The target is an XRE family transcriptional regulator from Burkholderiales.

Target sequence: MTANTTLRNRFGARVRELRKAQTGLSQEAFADKCGFVRSYMGKIETGKANPSLDSIQTIADALGVPVKTLFEEDGAEGAPSVQD

Starting nanobody, numbered sequentially along the chain: DVQLVESGGGSVQAGGSLRLSCAASGRTSSIYEMAWFRQAPGKEREFVVAIDRRDGFTSYADSVKGRFTISVDNAKDTVYLQMNSLKPEDTAVYYCAAVLGSPEFASHYDYWGLGTQVTVSS

Predicted starting complex, target first:
């Protein structure tokens, strides 16, 4: 059990979600687009990797989204947008 | 330099099984990941499966999930591909490949074997 497992899991799930929505590519094809080793992409999406800032930027570029999008939950009701 | 030698290919009836081996030699301590690809006549080479040598993490193509299993024997620098429930569409030359270095700086596989033929008859 590691201190960063929750963030890695959320990030990985977000990457998988955006990969499917924005590119429609398989995990392995997306790894190729990013220039990553395929097992590394698999680890990222399952929360078993700690990607560097450079890797995060590469993922955002390949998805066509700003980096901040990788850390936002989808527009669903999962995160409050207003305190009132 | 790394050399990769595949073995275990052959002919089998649909529903059958084969086990492929890929032995690595040379500067094998630098290998991060080993993988299997396949290429059928007239088609592009396609990814089958990869394994991280250090922790055993595996990534399978959807078309082979549940039927194929990769494993590694680090003492022998060898990966194995157990192929079960084979279908005629699995007919291809199967290539072993390896990438060295870091997962964030490898854009493609650096070393490839010569391939081993798998033929699945209906």
């Amino acid at each position: 059990m590691t201190a960063n497992t929750t963030l890695r899991n959320r990030f990985g799930a977000r990457v998988r979600e955006l990969r499917k929505a924005q590119t429609g590519l398989s995990q392995e094809a997306f790894a190729d687009k990013c220039g990553f080793v395929r097992s590394y992409m698999g680890k990222i999406e399952t929360g078993k990797a700690n990607p560097s800032l450079d890797s995060i930027q590469t993922i955002a570029d390949a998805l066509g989204v700003p980096v901040k999008t990788l850390f936002e939950e989808d527009g669903a009701e999962g995160a409050p947008s207003v305190q009132d | 330099d790394v050399q990769l030698v595949e073995s275990g290919g052959g002919s089998v009836q649909a529903g059958g099984s084969l086990r492929l081996s890929c032995a690595a030699s040379g500067r094998t301590s630098s290998i991060y990941e080993m993988a299997w690809f396949r290429q059928a006549p007239g088609k592009e080479r396609e990814f089958v499966v990869a394994i991280d040598r250090r922790d055993g993490f595996t990534s399978y193509a959807d078309s082979v999930k549940g039927r194929f299993t990769i494993s590694v024997d680090n003492a022998k620098d060898t990966v194995y591909l157990q192929m079960n429930s084979l279908k005629p569409e699995d007919t291809a030359v199967y290539y072993c490949a390896a990438v060295l270095g870091s997962p964030e700086f490898a854009s493609h596989y650096d070393y490839w074997g010569l391939g081993t033929q798998v033929t699945v008859s209906s």

All structures and binding effects here are computed predictions, not measurements.

## Candidate 1: Ala50, Asp55, Val99

The binder takes Ala50 to Ser, Asp55 to Tyr and Val99 to Gly; binding drops, per the model. In the starting design, Asp55 in CDR2 forms a salt bridge with target Lys43, Val99 in CDR3 rests against target Val37, and Ala50 grazes target Arg38. The variant has no reliable pose, but losing both a charge pair and a hydrophobic contact is a plausible cost. The starting design remains the incumbent.

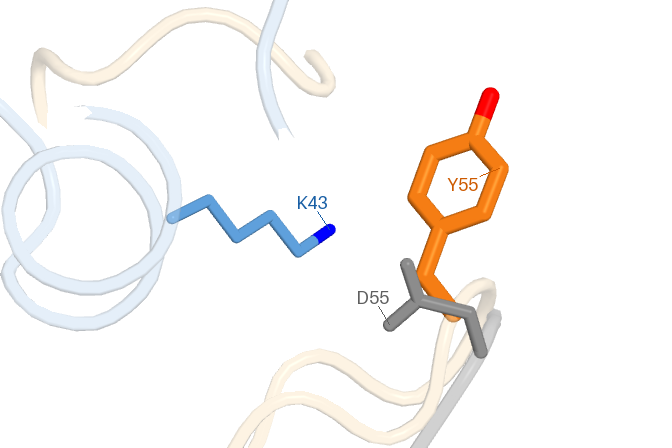
Asp55 to Tyr, overlaid on the earlier pose beside target Lys43, with the old side chain gray, the new one orange and the target blue. Only one of the repeated predictions is pictured each time, with dashes for its possible hydrogen bonds; only those that persist from model to model count as bonds in the text.

## Candidate 2: Tyr32, Val99, Ser107

The variant with Tyr32 to Gln, Val99 to Phe and Ser107 to Asn is predicted to bind worse than the incumbent. Binder Tyr32 (CDR1) and Val99 both lie against target Val37, while Ser107 (CDR3) only brushes target Gly35. The substitutions may disturb the fit around the valine, though no dependable complex emerges to show it.

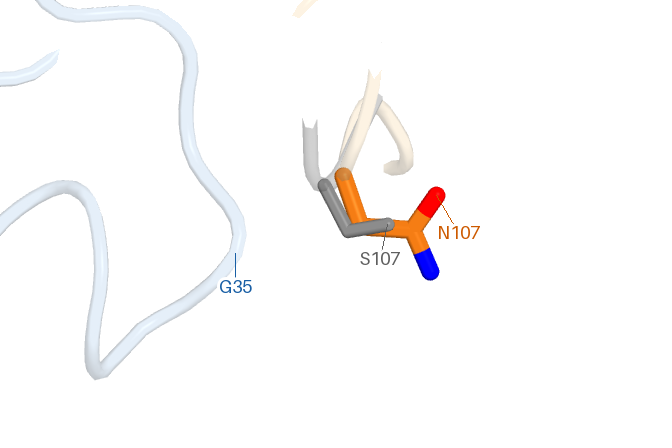
Ser107 to Asn, near target Gly35.

## Candidate 3: Ser59, Val99, Ala106

When Ser59 to Thr, Val99 to Tyr and Ala106 to Thr are modeled, the complex is stabilized. In CDR3, Ala106 only skims the target's Gly35 to Val37 loop, whereas Thr106 makes a backbone-to-backbone hydrogen bond with Gly35 and sits against Phe36 and Val37. Binder Tyr99 keeps the contact with target Val37, Thr59 keeps the serine's light contacts, and Pro103 stops packing against that valine.

Threonine's branched side chain may help seat CDR3 along the loop, but its effect is not isolated. All three substitutions carry forward.

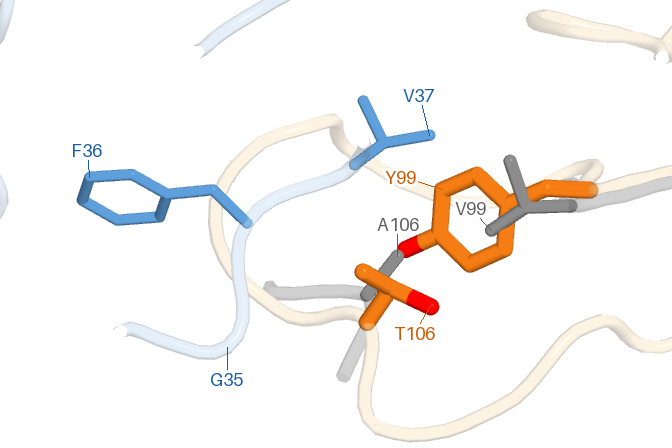
Ala106 to Thr and Val99 to Tyr, with target Gly35, Phe36 and Val37.

## Candidate 4: Glu33

Glu33 to Leu greatly weakens predicted binding. This CDR1 glutamate touches target Val37 and hydrogen bonds to both the backbone and side chain of target Ser39. Leucine's side chain can make neither bond, which probably explains why the variant finds no settled pose.

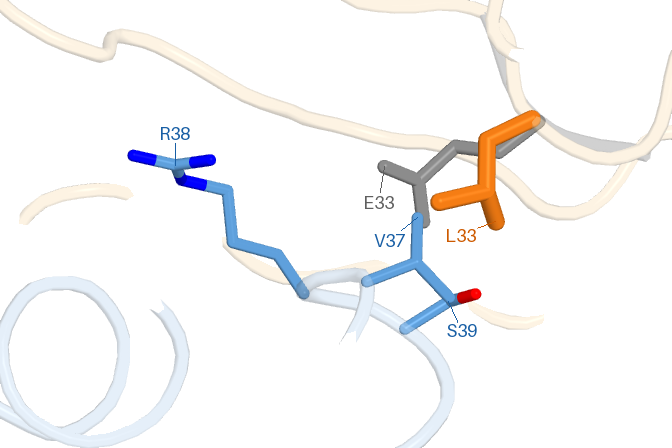
Glu33 to Leu, overlaid on the earlier pose with target Val37, Arg38 and Ser39.

## Candidate 5: Tyr32, Asp52, Phe57

The takeaway for Tyr32 to Glu, Asp52 to Ser and Phe57 to Ile: computed binding deteriorates sharply. In the incumbent's CDR2, Asp52 pairs with target Lys43, and Phe57 covers target Ser39, Gly42, Lys43 and Lys48. The variant, which cannot be placed reliably, gives up that acid and two aromatic rings. Any of these losses could matter.

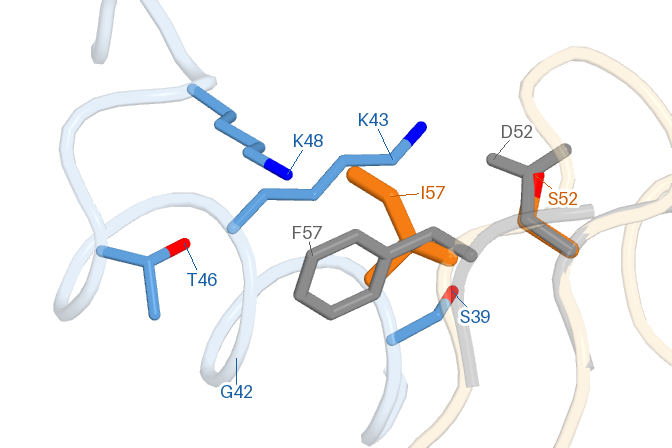
Phe57 to Ile and Asp52 to Ser, overlaid on the earlier pose with target Ser39, Gly42, Lys43 and Lys48.

## Candidate 6: Tyr32

The Tyr32 to Arg variant is expected to bind the target worse. Its pose is uncertain, but a flexible, charged side chain seems a poor replacement for a ring lying against the target's hydrophobic Val37.

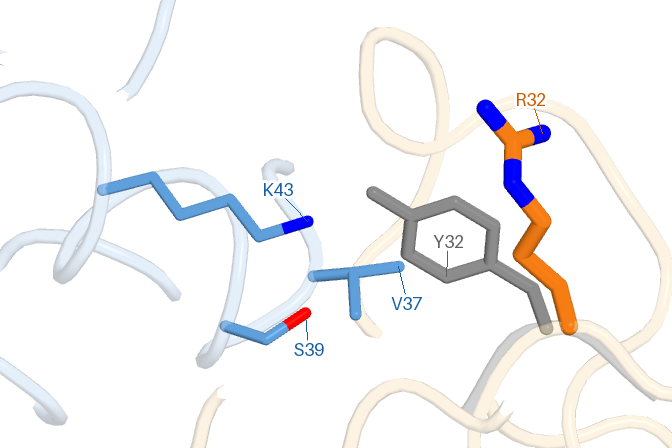
Tyr32 to Arg, with target Val37, Ser39 and Lys43.

## Candidate 7: Phe57, Pro103, Tyr109

The binder takes Phe57 to Tyr, Pro103 to Phe and Tyr109 to Phe; binding drops steeply, per the model. In the incumbent's CDR3, Pro103 shares a backbone hydrogen bond with target Val37 and leans on target Tyr40, while Tyr109 grazes target Val37 and Arg38. Added bulk at binder position 57 or 103 may crowd the interface, but without a trustworthy pose the cause stays open.

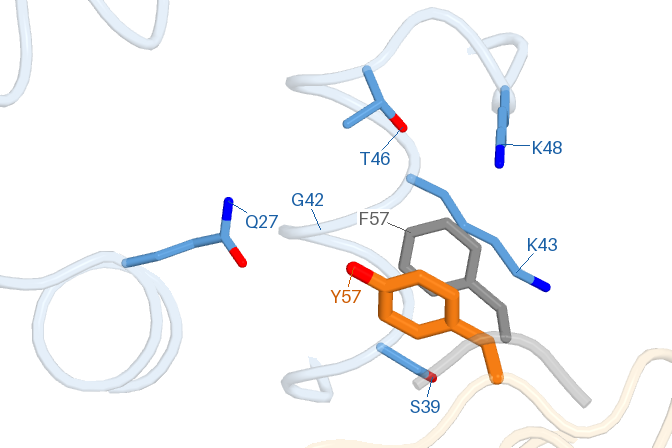
Phe57 to Tyr, with target Ser39, Gly42, Lys43 and Lys48.

## Candidate 8: Tyr32, Glu33, Tyr99

In the model, the variant with Tyr32 to Asn, Glu33 to Tyr and Tyr99 to Arg looks like a far worse binder than the incumbent. All three original residues contact target Val37, and the glutamate also bonds to target Ser39. No convincing arrangement replaces theirs, plausibly because packing and hydrogen bonding are disrupted together.

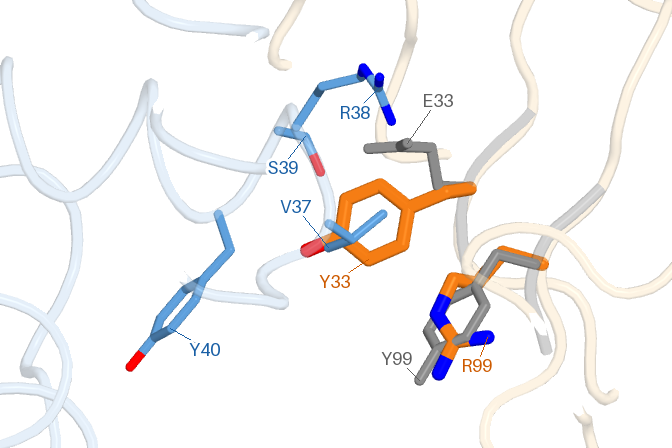
Glu33 to Tyr and Tyr99 to Arg, overlaid on the earlier pose with target Val37 through Tyr40.

## Candidate 9: Glu33, Phe57, Thr106

When Glu33 to Asp, Phe57 to Leu and Thr106 to Ser are modeled, the complex is strongly destabilized. Each substitution keeps the general chemistry but shrinks the side chain, and the pose becomes uncertain. Aspartate may fall short of target Ser39, leucine may cover less of the helix around target Gly42, and serine may fit more loosely against target Phe36 and Val37.

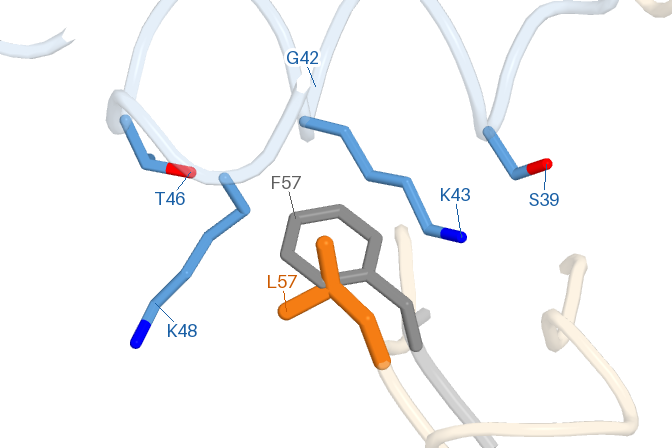
Phe57 to Leu, with target Ser39, Gly42, Lys43 and Lys48.

## Candidate 10: Ala50, Asp52, Tyr109

Together, Ala50 to Ile, Asp52 to Glu and Tyr109 to His greatly weaken predicted binding. Binder Ala50 and Tyr109 have only glancing contact with target Arg38, while Asp52 forms a salt bridge with target Lys43. Isoleucine may lack room, or the longer acid may misplace its charge; no reliable structure separates these possibilities.

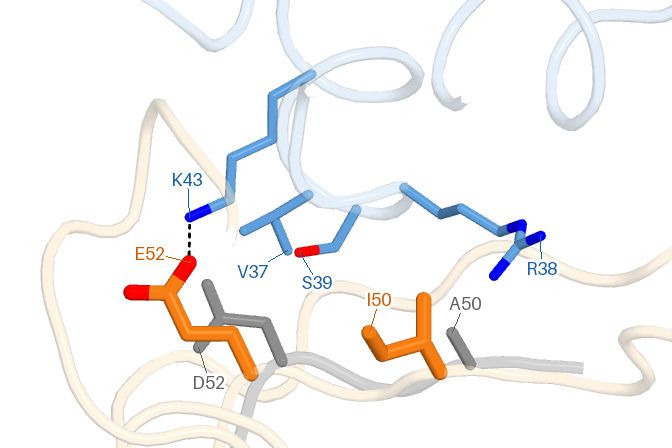
Asp52 to Glu and Ala50 to Ile, with target Val37, Arg38, Ser39 and Lys43.

## Candidate 11: Pro103, Glu104, Thr106

The takeaway for Pro103 to Val, Glu104 to Gln and Thr106 to Ile: modeled binding deteriorates. Val103 still meets target Tyr40 but loses the backbone bond to target Val37. Glu104 hydrogen bonds to target Tyr40, Ser52 and Ser55, whereas Gln104 only rests on target Phe36. Ile106 retains the bond to target Gly35 without the threonine's packing, and binder Glu33 slips off Val37. A looser hold on the target loop may be responsible.

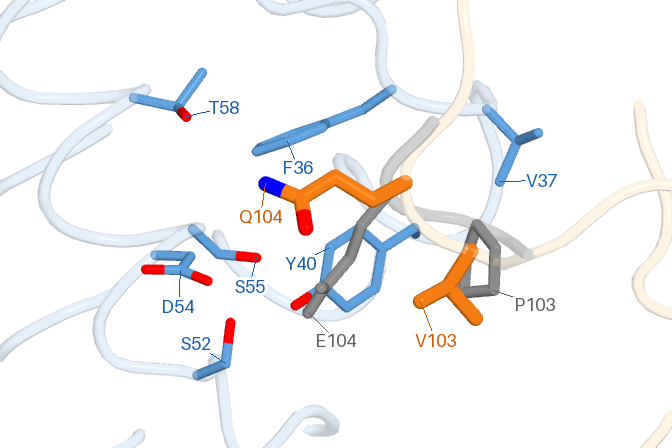
Glu104 to Gln and Pro103 to Val, with target Phe36, Val37, Tyr40, Ser52 and Ser55.

## Candidate 12: Pro103

The Pro103 to Ser variant is predicted to bind the target far better. Serine itself hardly reaches target Val37 and gives up proline's contact with target Tyr40. The backbone bond to Val37 passes to binder Glu104, which loses its hydrogen bonds to target Tyr40, Ser52 and Ser55. Binder Thr59 gains a hydrogen bond to target Gln27, while binder Arg54 comes near target Lys43, a potentially repulsive pairing.

Removing proline's backbone constraint probably lets CDR3 settle more favorably along the target loop. Ser103 joins the incumbent.

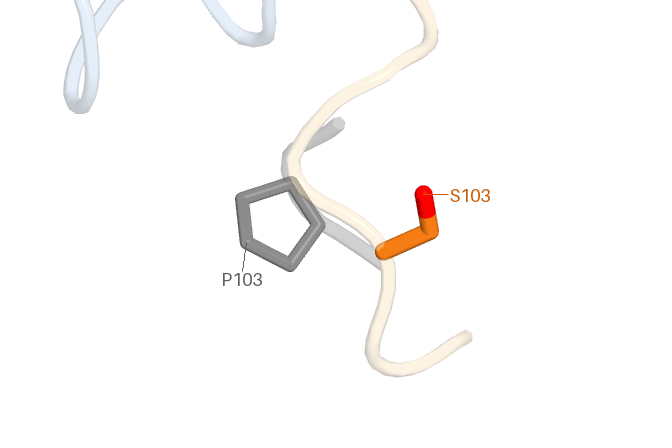
Pro103 to Ser, with the old binder laid onto the new pose.

## Candidate 13: Asp52, Tyr99, Thr106

The binder takes Asp52 to Gln, Tyr99 to Trp and Thr106 to Ile; binding falls sharply, per the model. In the incumbent, Thr106 now makes backbone bonds to both Gly35 and Val37 of the target. Larger residues at 99 and 106 could upset that close fit, and neutral glutamine cannot keep the salt bridge to target Lys43. The variant's placement is unresolved.

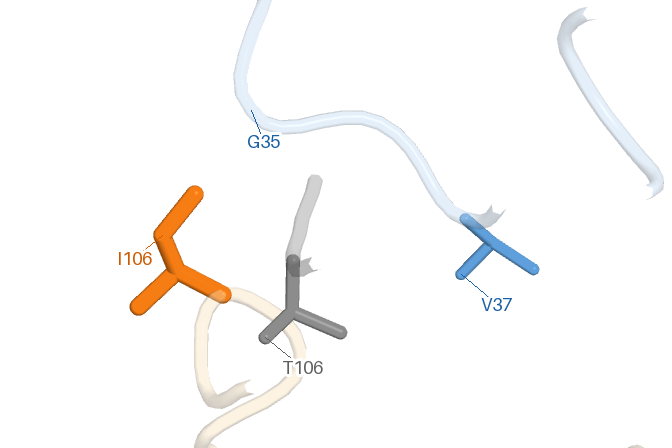
Thr106 to Ile, overlaid on the earlier pose with target Gly35 and Val37.

## Candidate 14: Tyr32

The Tyr32 to Gln variant looks, by prediction, like a much worse binder than the incumbent. Glutamine only brushes target Val37, where the ring packs. Binder Glu33 also loses its Val37 contact, and binder Tyr109 loses the hydrogen bond it makes to target Arg38 in the incumbent. The tyrosine thus seems to support the interface beyond its own contact.

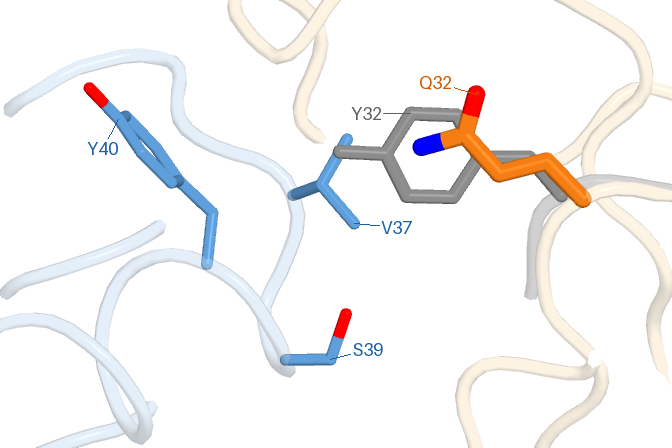
Tyr32 to Gln, with target Val37, Ser39 and Tyr40.

## Candidate 15: Tyr99

When Tyr99 to Phe is modeled, the complex is strongly destabilized. The ring still meets target Val37, and binder Thr59 gains contact with target Arg38. However, binder Ser107 loses its packing against target Gly35 and its backbone hydrogen bond to Arg38. The tyrosine hydroxyl may help shape CDR3, though the contacts at position 99 do not themselves explain the loss.

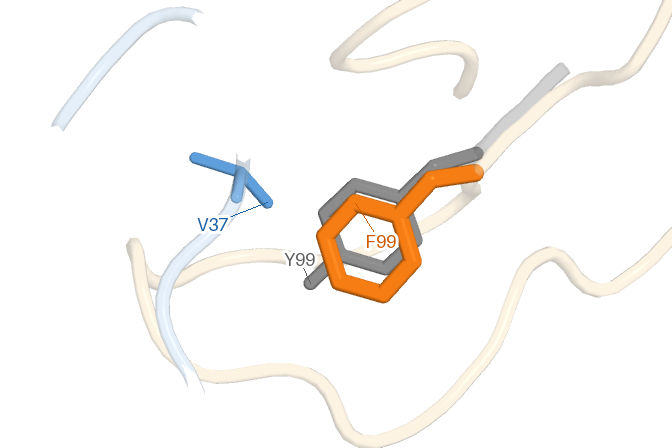
Tyr99 to Phe, beside target Val37.

## Candidate 16: Tyr32, Glu33, Ser107

Combining Tyr32 to Val, Glu33 to Asp and Ser107 to Gln greatly weakens computed binding. The incumbent's Ser107 nestles against target Asp32 and Gly35, hydrogen bonding to Asp32 and, through its backbone, to target Arg38. Glutamine may be too long there, and the smaller CDR1 residues may not reach target Val37 and Ser39. No dependable pose is available to check either idea.

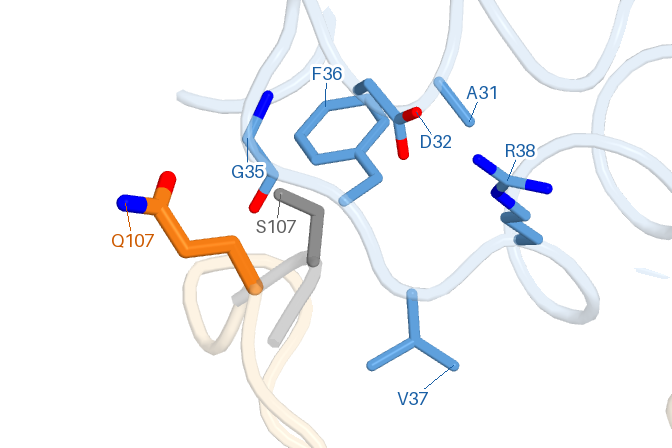
Ser107 to Gln, with target Asp32, Gly35 and Arg38.

## Candidate 17: Tyr32

The takeaway for Tyr32 to Trp: predicted binding deteriorates severely. Tyrosine lies against target Val37, but tryptophan holds no consistent target contact. Binder Tyr109 loses its bond to target Arg38, and a new contact between binder Phe105 and target Asp54 does not compensate. Aromatic character alone appears insufficient; size and shape probably count too.

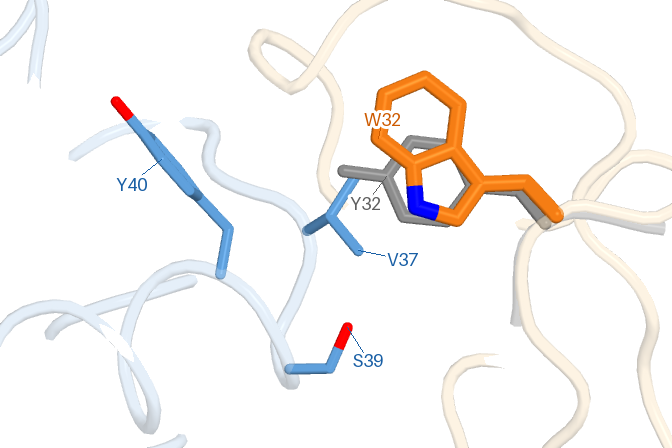
Tyr32 to Trp, with target Val37, Ser39 and Tyr40.

## Candidate 18: Ser107

The Ser107 to Leu variant is expected to bind the target worse. Leucine only grazes target Asp32 and Gly35, and both of the serine's hydrogen bonds disappear. Binder Thr106 trades its backbone bond with target Val37 for packing, and binder Phe105 gains contact with target Thr58. The added packing apparently does not repay the lost polar interactions.

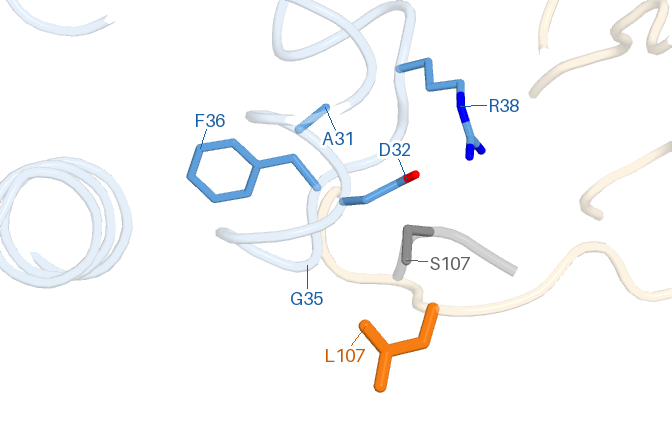
Ser107 to Leu, with target Asp32, Gly35 and Arg38.

## What the predictions favor

The best design is candidate 12, which carries Ser59 to Thr, Val99 to Tyr, Pro103 to Ser and Ala106 to Thr. It is predicted to bind far better than the start, with a confidently modeled interface.

Final sequence: DVQLVESGGGSVQAGGSLRLSCAASGRTSSIYEMAWFRQAPGKEREFVVAIDRRDGFTTYADSVKGRFTISVDNAKDTVYLQMNSLKPEDTAVYYCAAYLGSSEFTSHYDYWGLGTQVTVSS

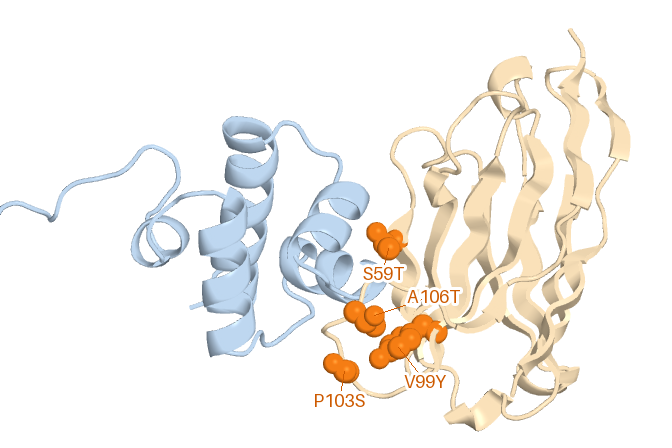
The whole final complex, with the target pale blue, the binder pale orange and side chains that differ from the start as orange spheres.

The predictions favor a binder that surrounds target Val37 and pairs with the backbone of its loop. Binder Tyr32, Glu33 and Tyr99 supply the packing, with the glutamate also bonding to target Ser39, while Glu104 and Thr106 supply the backbone bonds. Serine is preferred to proline at binder position 103. A small hydroxyl side chain at 107 suits target Asp32, and binder Tyr109 offers a hydrogen bond to target Arg38.

Around this core, the favored design keeps the acids Asp52 and Asp55 beside target Lys43, aromatic Phe57 over the same helix, and Thr59 bonded to target Gln27. These positions change only in combinations, so their individual worth is less certain. Binder Phe47 rests against target Glu28 and Arg38, and binder Phe105 against target Phe36 and Ser55; neither is varied.

The predictions disfavor arginine, glutamine or tryptophan at binder position 32, leucine in place of the hydrogen-bonding residues at 33 and 107, and removal of the Tyr99 hydroxyl. Near target Val37, even a conservative substitution can carry a large predicted cost.